Student: The target is a type IV restriction endonuclease Mrr domain-containing protein from Enterococcus, and the binder is a nanobody.

Target sequence: MNELLTENEVVEIMMSYLNSQGYTIERYATTTQTGIDIEAFKNGNKICIEAKGATSSMKDSARYGKPFNDNQVKNHIGKAVVAALKVLNQECKDTISAIALPNNATHKKQINEIQTPLKQLGIKVFLVSKDNVLDYF

Starting nanobody: EVQLLESGGGEVQPGGSLRLSCAASGFTVEDSMMHWYRQAPGKQREWVSTIIRIGSTYYAESVKGRFTISRDNAKNTLYLQMSSLRAEDTAVYYCARNDNHHWKGLVWGQGTLVTVKP

Structure prediction before any mutation:
């Protein structure tokens, strides 16, 4: 049974995945920083990733293990889409803009509802679990 | 003060094995994303392996199945068990830790030399 991943854990898994794919991590952010969560390069090609978790990253919360509800997930995906769109607007044409989400039913259901426009815009989506990163679309 | 001290390097024949250690101080290895990197003469430093805080491990394709990253919480030490060594594995091996500040970076050890004699 996969545990609920925090945003910081999704970031760590994605960085490890990118390393395994031959990327060099240039910058990453914690939950307290503004901006895109991961920037990495491979052969002059940049990828920028906005990550979201399935539960709070706030370590001082006794309830950090509670999953986000449907409305919270919707809000997080909305913010991730805006961040991904800003990358496409701000970066050079060859930059890959991506969103990394926990591989669970709630996140998957909601990202599927906007799949077609995201694909048309060239925004990549990764689904992340403890042991796997799925290049979803 | 954060310190990473690598040891266990040396000369080995092809097909041989070595275990590298990285003694850490100033932070807890178990609570950190920890890495091994290596740098061959004249080449860029390259990623070898990572263990993340929740225990998942990741490996570069070139070492997958031959190298194993692990940690010992009681000793606050990171390990790299290397087996089936090849000449191409000759390099200075570095232990590294993600910096918890908001800027890009890794905190590095000083490295330990592994030489696989042809």
């Amino acid at each position: 049974m996969n545990e609920l991943l925090t945003e910081n854990e999704v970031v760590e898994i994605m960085m490890s995945y990118l390393n395994s794919q031959g990327y060099t991590i240039e910058r990453y952010a914690t939950t307290t920083q503004t901006g895109i969560d991961i920037e990495a390069f491979k052969n002059g090609n940049k990828i920028c990733i906005e990550a979201k978790g399935a539960t709070s990253s706030m370590k001082d919360s006794a309830r950090y293990g509670k999953p986000f509800n449907d409305n919270q997930v919707k809000n997080h995906i909305g913010k991730a889409v805006v961040a991904a769109l800003k990358v496409l607007n701000q970066e050079c044409k060859d930059t890959i803009s991506a969103i990394a989400l926990p591989n669970n039913a709630t996140h998957k259901k909601q990202i599927n509802e906007i799949q077609t426009p995201l694909k048309q815009l060239g925004i990549k989506v990764f689904l992340v679990s403890k042991d796997n990163v799925l290049d979803y679309f | 003060e954060v310190q990473l001290l690598e040891s266990g390097g040396g000369e080995v024949q092809p097909g041989g094995s070595l275990r590298l250690s990285c003694a850490a101080s100033g932070f807890t290895v178990e609570d950190s994303m920890m890495h091994w990197y290596r740098q061959a003469p004249g080449k860029q430093r390259e990623w070898v392996s990572t263990i993340i805080r929740i225990g998942s491990t990741y490996y570069a394709e070139s070492v997958k199945g031959r190298f194993t990253i692990s940690r010992d919480n009681a000793k606050n030490t990171l390990y790299l068990q290397m087996s089936s060594l090849r000449a191409e594995d000759t390099a200075v091996y570095y232990c590294a830790r993600n910096d918890n500040h908001h800027w890009k970076g890794l905190v590095w050890g000083q490295g330990t030399l592994v030489t696989v004699k042809p």

How does the starting design sit?

Tutor: Every structure and outcome here is a model's prediction rather than a laboratory finding. Numbering is sequential along each chain, with no antibody scheme.

The binder's Met33 in CDR1, Trp47 in the framework, and Ile52, Ile54 and Tyr58 in CDR2 cover a helical stretch of the target from Glu9 to Ser20. There, binder Arg53 forms a salt bridge with target Glu12. Binder Ser56 and Tyr58 hydrogen-bond to the backbone of Lys130 in a target loop, while CDR3 lies against the target strand from Glu26 to Tyr28.

Student: What does W103G do in CDR3?

Tutor: It ranks higher than the start. The tryptophan only grazes target Gln33, and the glycine lightly brushes target Glu26 and Arg27. The large ring apparently contributes little, and removing it may let CDR3 settle against the strand. This mutant becomes the parent, the design on which further changes are made.

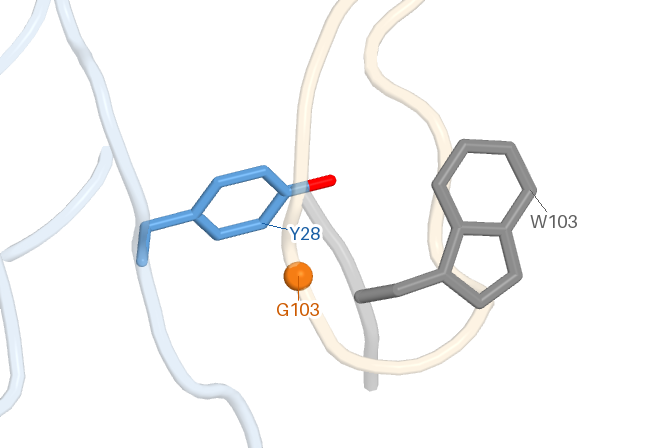
W103G near target Tyr28, with the old side chain in gray, the new residue in orange and the target in blue. In every panel, a dashed line is a polar contact in that particular model; the text counts only contacts that most of the models share.

Student: And Y58H, in CDR2?

Tutor: That is predicted to be severely damaging, so the parent stays. Tyr58 rests against target Ser16 and bonds to the target's Lys130 backbone, but with histidine the model cannot place the binder reliably. A smaller, more polar ring may suit this helix surface poorly.

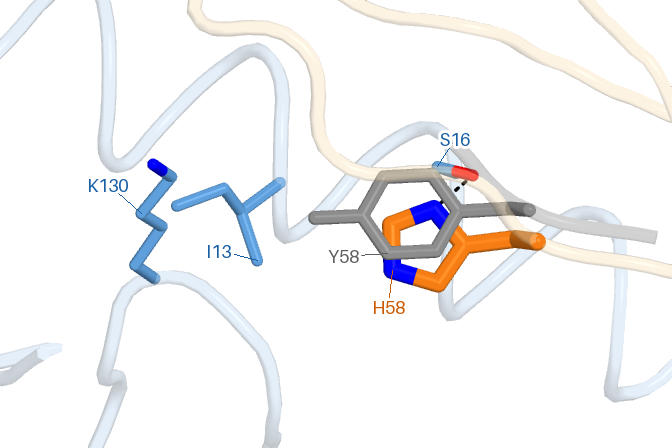
Y58H with target Ile13, Ser16 and Lys130.

Student: What about Y58M?

Tutor: It ranks far lower and is dropped. Again there is no dependable pose to compare with the tyrosine's contacts. Methionine is hydrophobic but flexible, which suggests that the position needs a flat, rigid shape as well as a nonpolar surface.

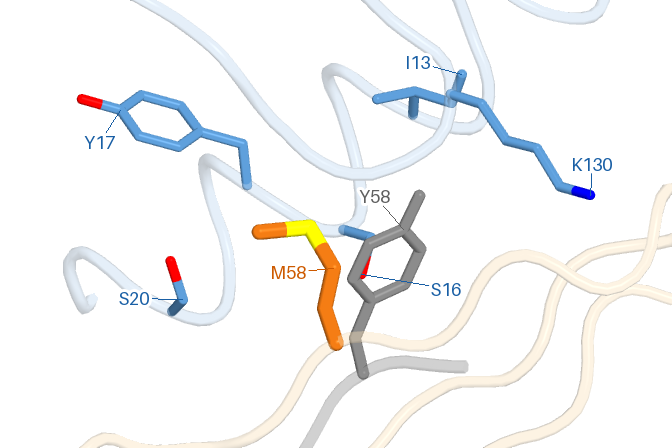
Y58M with target Ile13, Ser16, Tyr17, Ser20 and Lys130.

Student: How does G103S compare with the parent?

Tutor: It is predicted to be tolerated, ranking about the same. Where glycine only skims the strand, serine hydrogen-bonds to the backbone of target Tyr28, and binder Asn98 also gains a bond to that residue. A small side chain seems to fit, but the added bonds bring no clear benefit, and Gly103 is kept.

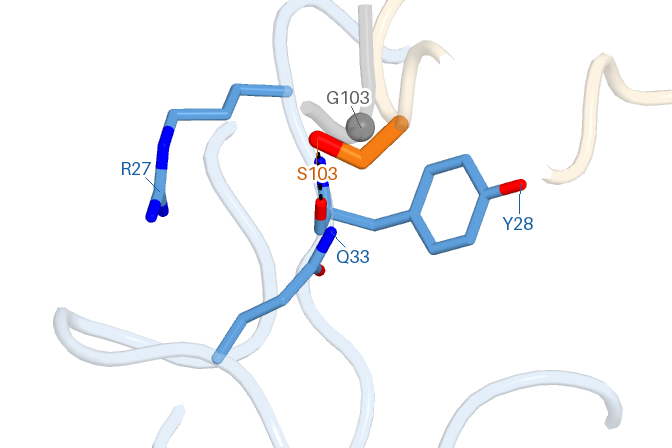
G103S with target Arg27, Tyr28 and Gln33.

Student: What happens with M33W in CDR1?

Tutor: By the model, this mutant is much less likely to bind. In the parent, Met33 nestles against target Glu12, Met15 and Ser16, whereas the mutant has no trustworthy placement. The rigid indole is probably too bulky for a space that a slender chain can fill. Met33 stays.

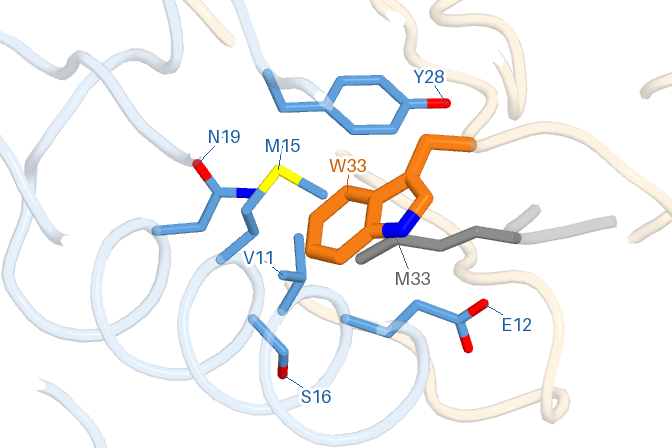
M33W with target residues including Glu12, Met15, Ser16 and Asn19.

Student: And N100D, in CDR3?

Tutor: The change is predicted to be advantageous and is carried forward. Asparagine makes only glancing contact with target Tyr28 and Gln33, while aspartate hydrogen-bonds to that tyrosine. The side chains are nearly the same size, so the gain plausibly comes from the carboxylate being a stronger acceptor.

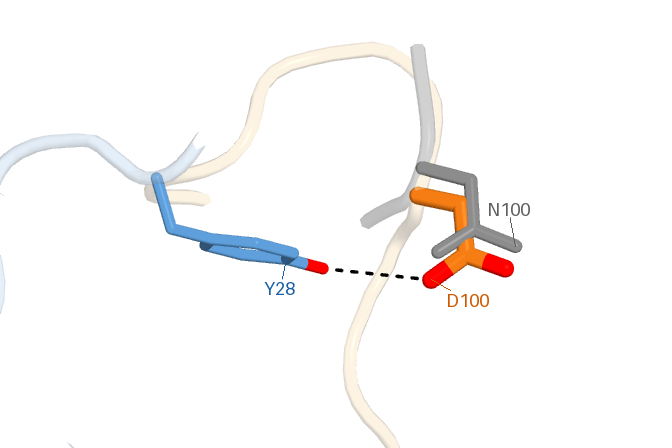
N100D with target Tyr28.

Student: How does I52H fare in CDR2?

Tutor: It ranks far below the parent and is set aside. Ile52 lies against Glu12 and Ile13 of the target helix, and with histidine the binder's position becomes uncertain. A flat, polar ring is presumably a poor substitute for a branched hydrocarbon here.

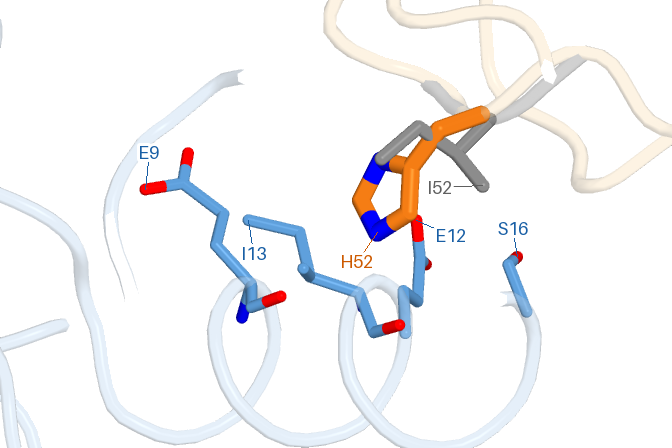
I52H laid onto the parent's pose, with target Glu9, Glu12, Ile13 and Ser16.

Student: What about I52T?

Tutor: This too is predicted to be very damaging. Threonine keeps the contact with target Glu12 but loses target Ile13. Elsewhere, binder Ile54 gains a backbone hydrogen bond to target Lys130, and binder Tyr58 meets target Tyr17, without making up the difference. Threonine branches like isoleucine, so the missing ingredient is probably nonpolar reach. Ile52 remains.

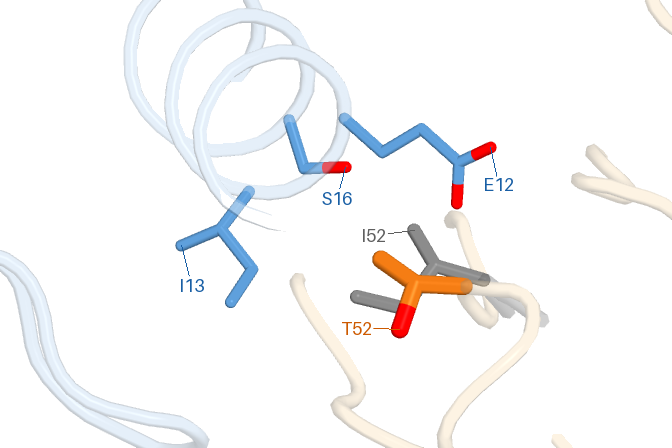
I52T with target Glu12, Ile13 and Ser16.

Student: What does H102T do in CDR3?

Tutor: It ranks higher and becomes the parent. Histidine has no consistent contact with the target, and threonine only grazes target Gln33. However, the backbone of binder Asp100 now hydrogen-bonds to target Tyr28, and binder Lys104 leans on target Arg27. The benefit may therefore be indirect, through the shape of the loop.

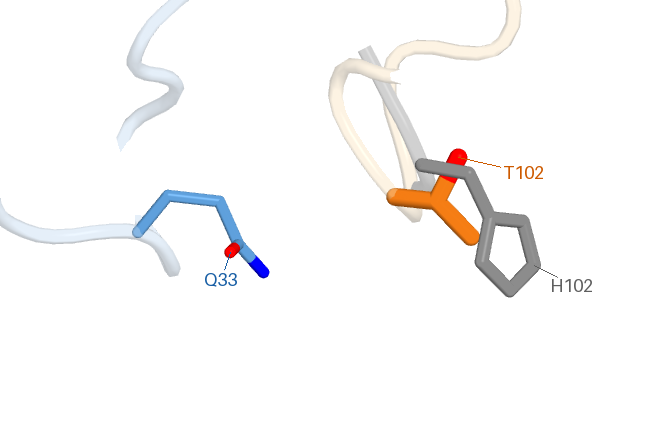
H102T with target Gln33.

Student: And D100V?

Tutor: Binding becomes much less likely, by the model. Aspartate holds target Tyr28 through both backbone and side-chain hydrogen bonds, whereas valine merely brushes target Tyr28 and Thr30. Valine's side chain cannot hydrogen-bond, and its branching may also disturb the backbone. Asp100 is retained.

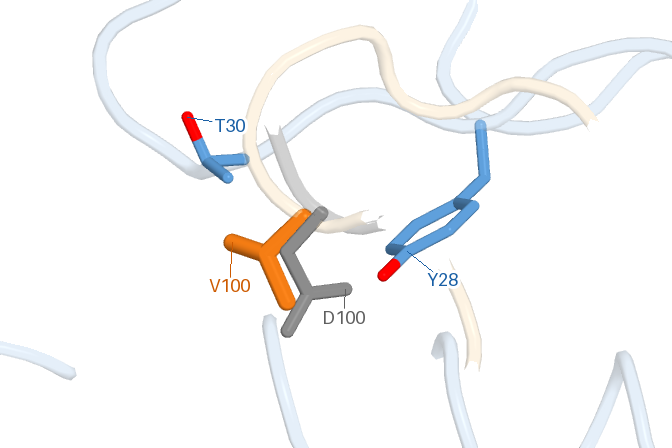
D100V with target Tyr28 and Thr30.

Student: How does I52P compare?

Tutor: It ranks far lower, leaving the parent unchanged. Isoleucine's packing against target Glu12 gives way to a faint contact with target Ser16. Binder Tyr58 loses its bond to the target's Lys130 backbone and meets target Tyr17, while binder Ser56 gains a bond to target Asp131. Proline probably fills the space poorly, and its constrained backbone may shift CDR2.

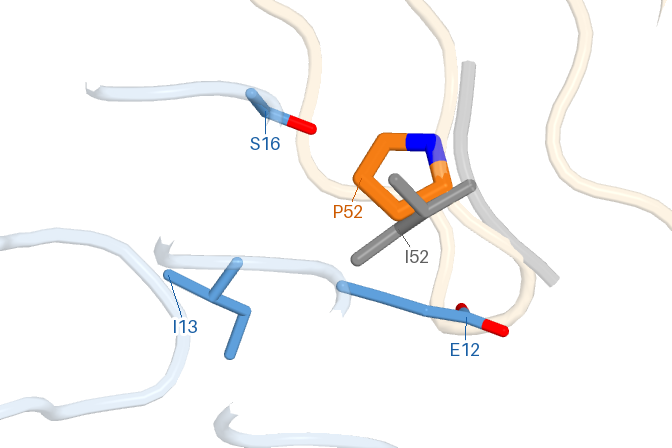
I52P with target Glu12, Ile13 and Ser16.

Student: What happens with Y58F?

Tutor: It is predicted to be advantageous, and this mutant is the new parent. Without the hydroxyl, the bond to the target's Lys130 backbone is gone, but the ring now lies against target Ile13 as well as Ser16. Binder Ser56 also gains a hydrogen bond to target Asp131. Taken with the histidine and methionine mutants, this suggests that the benzene ring is what matters.

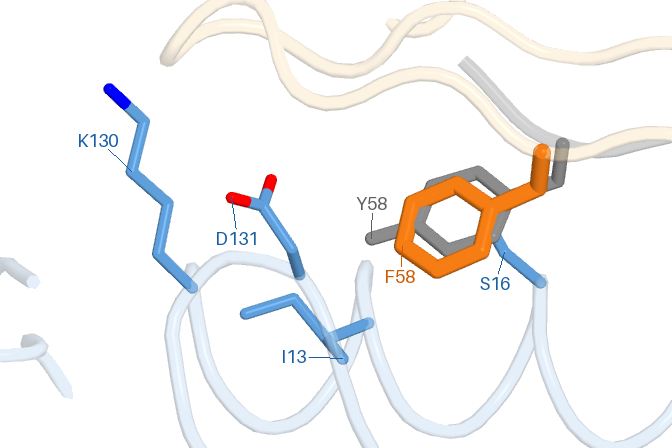
Y58F with target Ile13, Ser16, Lys130 and Asp131.

Student: And R53I, also in CDR2?

Tutor: That mutant ranks lower and is not kept. Like arginine, isoleucine touches target Glu12 and bonds to it through the backbone, but the salt bridge disappears. Binder Asp100 also loses its backbone bond to target Tyr28. The positive charge seems to add something that packing alone does not.

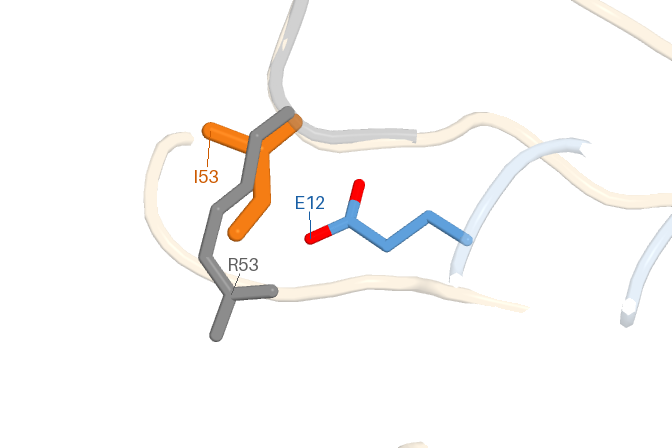
R53I with target Glu12.

Student: What about S56H, in the same loop?

Tutor: The change is predicted to be damaging, so Ser56 stays. Both residues contact target Lys130 and bond to its backbone, but histidine lacks serine's bond to target Asp131. Binder Ile54 also loses its contact with that lysine. The larger ring may keep CDR2 from fitting closely against the target loop.

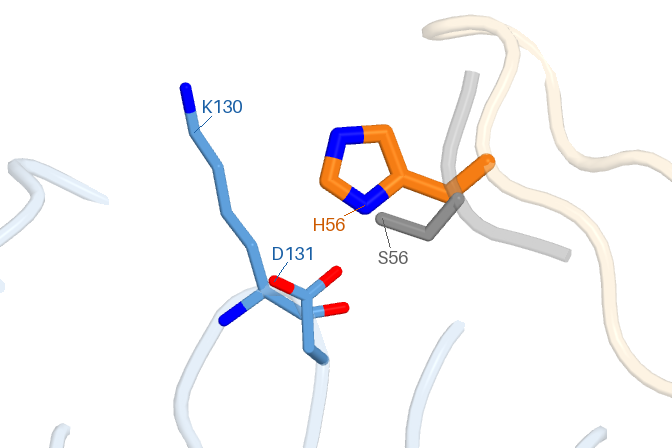
S56H with target Lys130 and Asp131.

Student: How does T102Q fare?

Tutor: It ranks about level with the parent, which keeps Thr102. In this background neither residue makes lasting contact with the target, which fits a position with some freedom. The contacts do not explain why glutamine does as well as threonine when histidine does not.

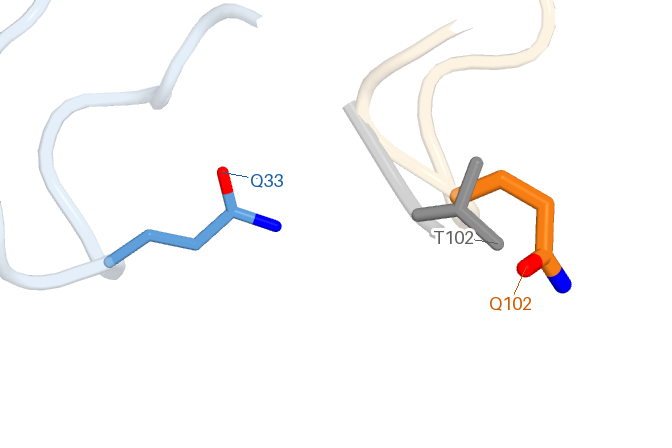
T102Q with target Gln33.

Student: And D100V, now that the parent carries Phe58?

Tutor: The mutant is less likely to bind, by the model, and Asp100 stays. Again, the backbone and side-chain bonds to target Tyr28 are replaced by slight contact with target Tyr28 and Thr30. Seeing this in both backgrounds supports a preference for a hydrogen-bonding side chain here.

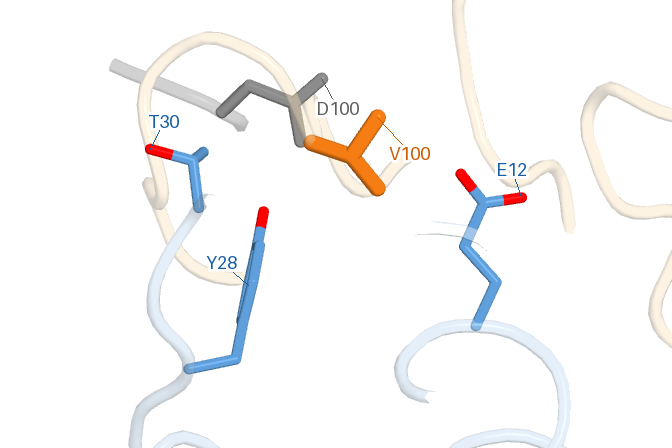
D100V with target Glu12, Tyr28 and Thr30.

Student: Which design ranks highest overall?

Tutor: The one carrying Y58F, N100D, H102T and W103G. It ranks far higher than the start, and its interface is predicted with confidence, including a backbone-to-backbone hydrogen bond between binder Gly103 and target Tyr28.

Final nanobody: EVQLLESGGGEVQPGGSLRLSCAASGFTVEDSMMHWYRQAPGKQREWVSTIIRIGSTFYAESVKGRFTISRDNAKNTLYLQMSSLRAEDTAVYYCARNDDHTGKGLVWGQGTLVTVKP

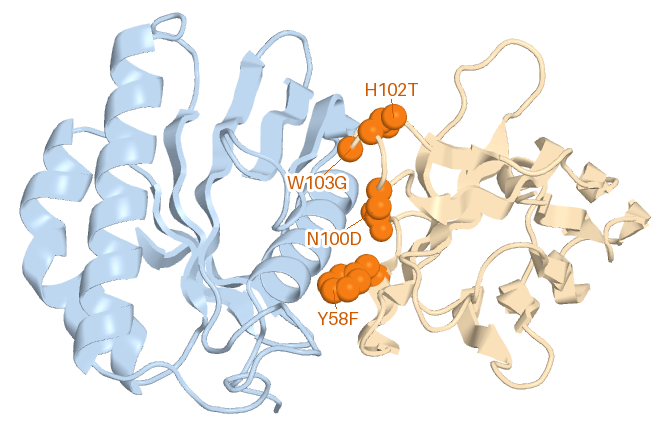
The whole final complex, with the target in pale blue, the binder in pale orange and the side chains that differ from the start as orange spheres.

Student: So what does this target want from a binder?

Tutor: Along the target helix, the predictions favor well-fitted nonpolar side chains: the binder's slender Met33, branched Ile52 and aromatic Phe58, with Arg53 supplying a positive charge opposite target Glu12. Binder Trp47 and Ile54 flank this patch, though no mutant tests them. At the target's Lys130 and Asp131 loop, the preference is for the binder's small, hydrogen-bonding Ser56.

On the strand, target Tyr28 is the main partner for binder Asn98, Asp100 and Gly103. The predictions favor a carboxylate at binder position 100, glycine or serine at 103, and threonine or glutamine at 102.

They argue against tryptophan at binder positions 33 and 103, polar residues or proline at 52, histidine at 56, 58 or 102, methionine at 58, and trading the charge at 53 or 100 for a hydrocarbon.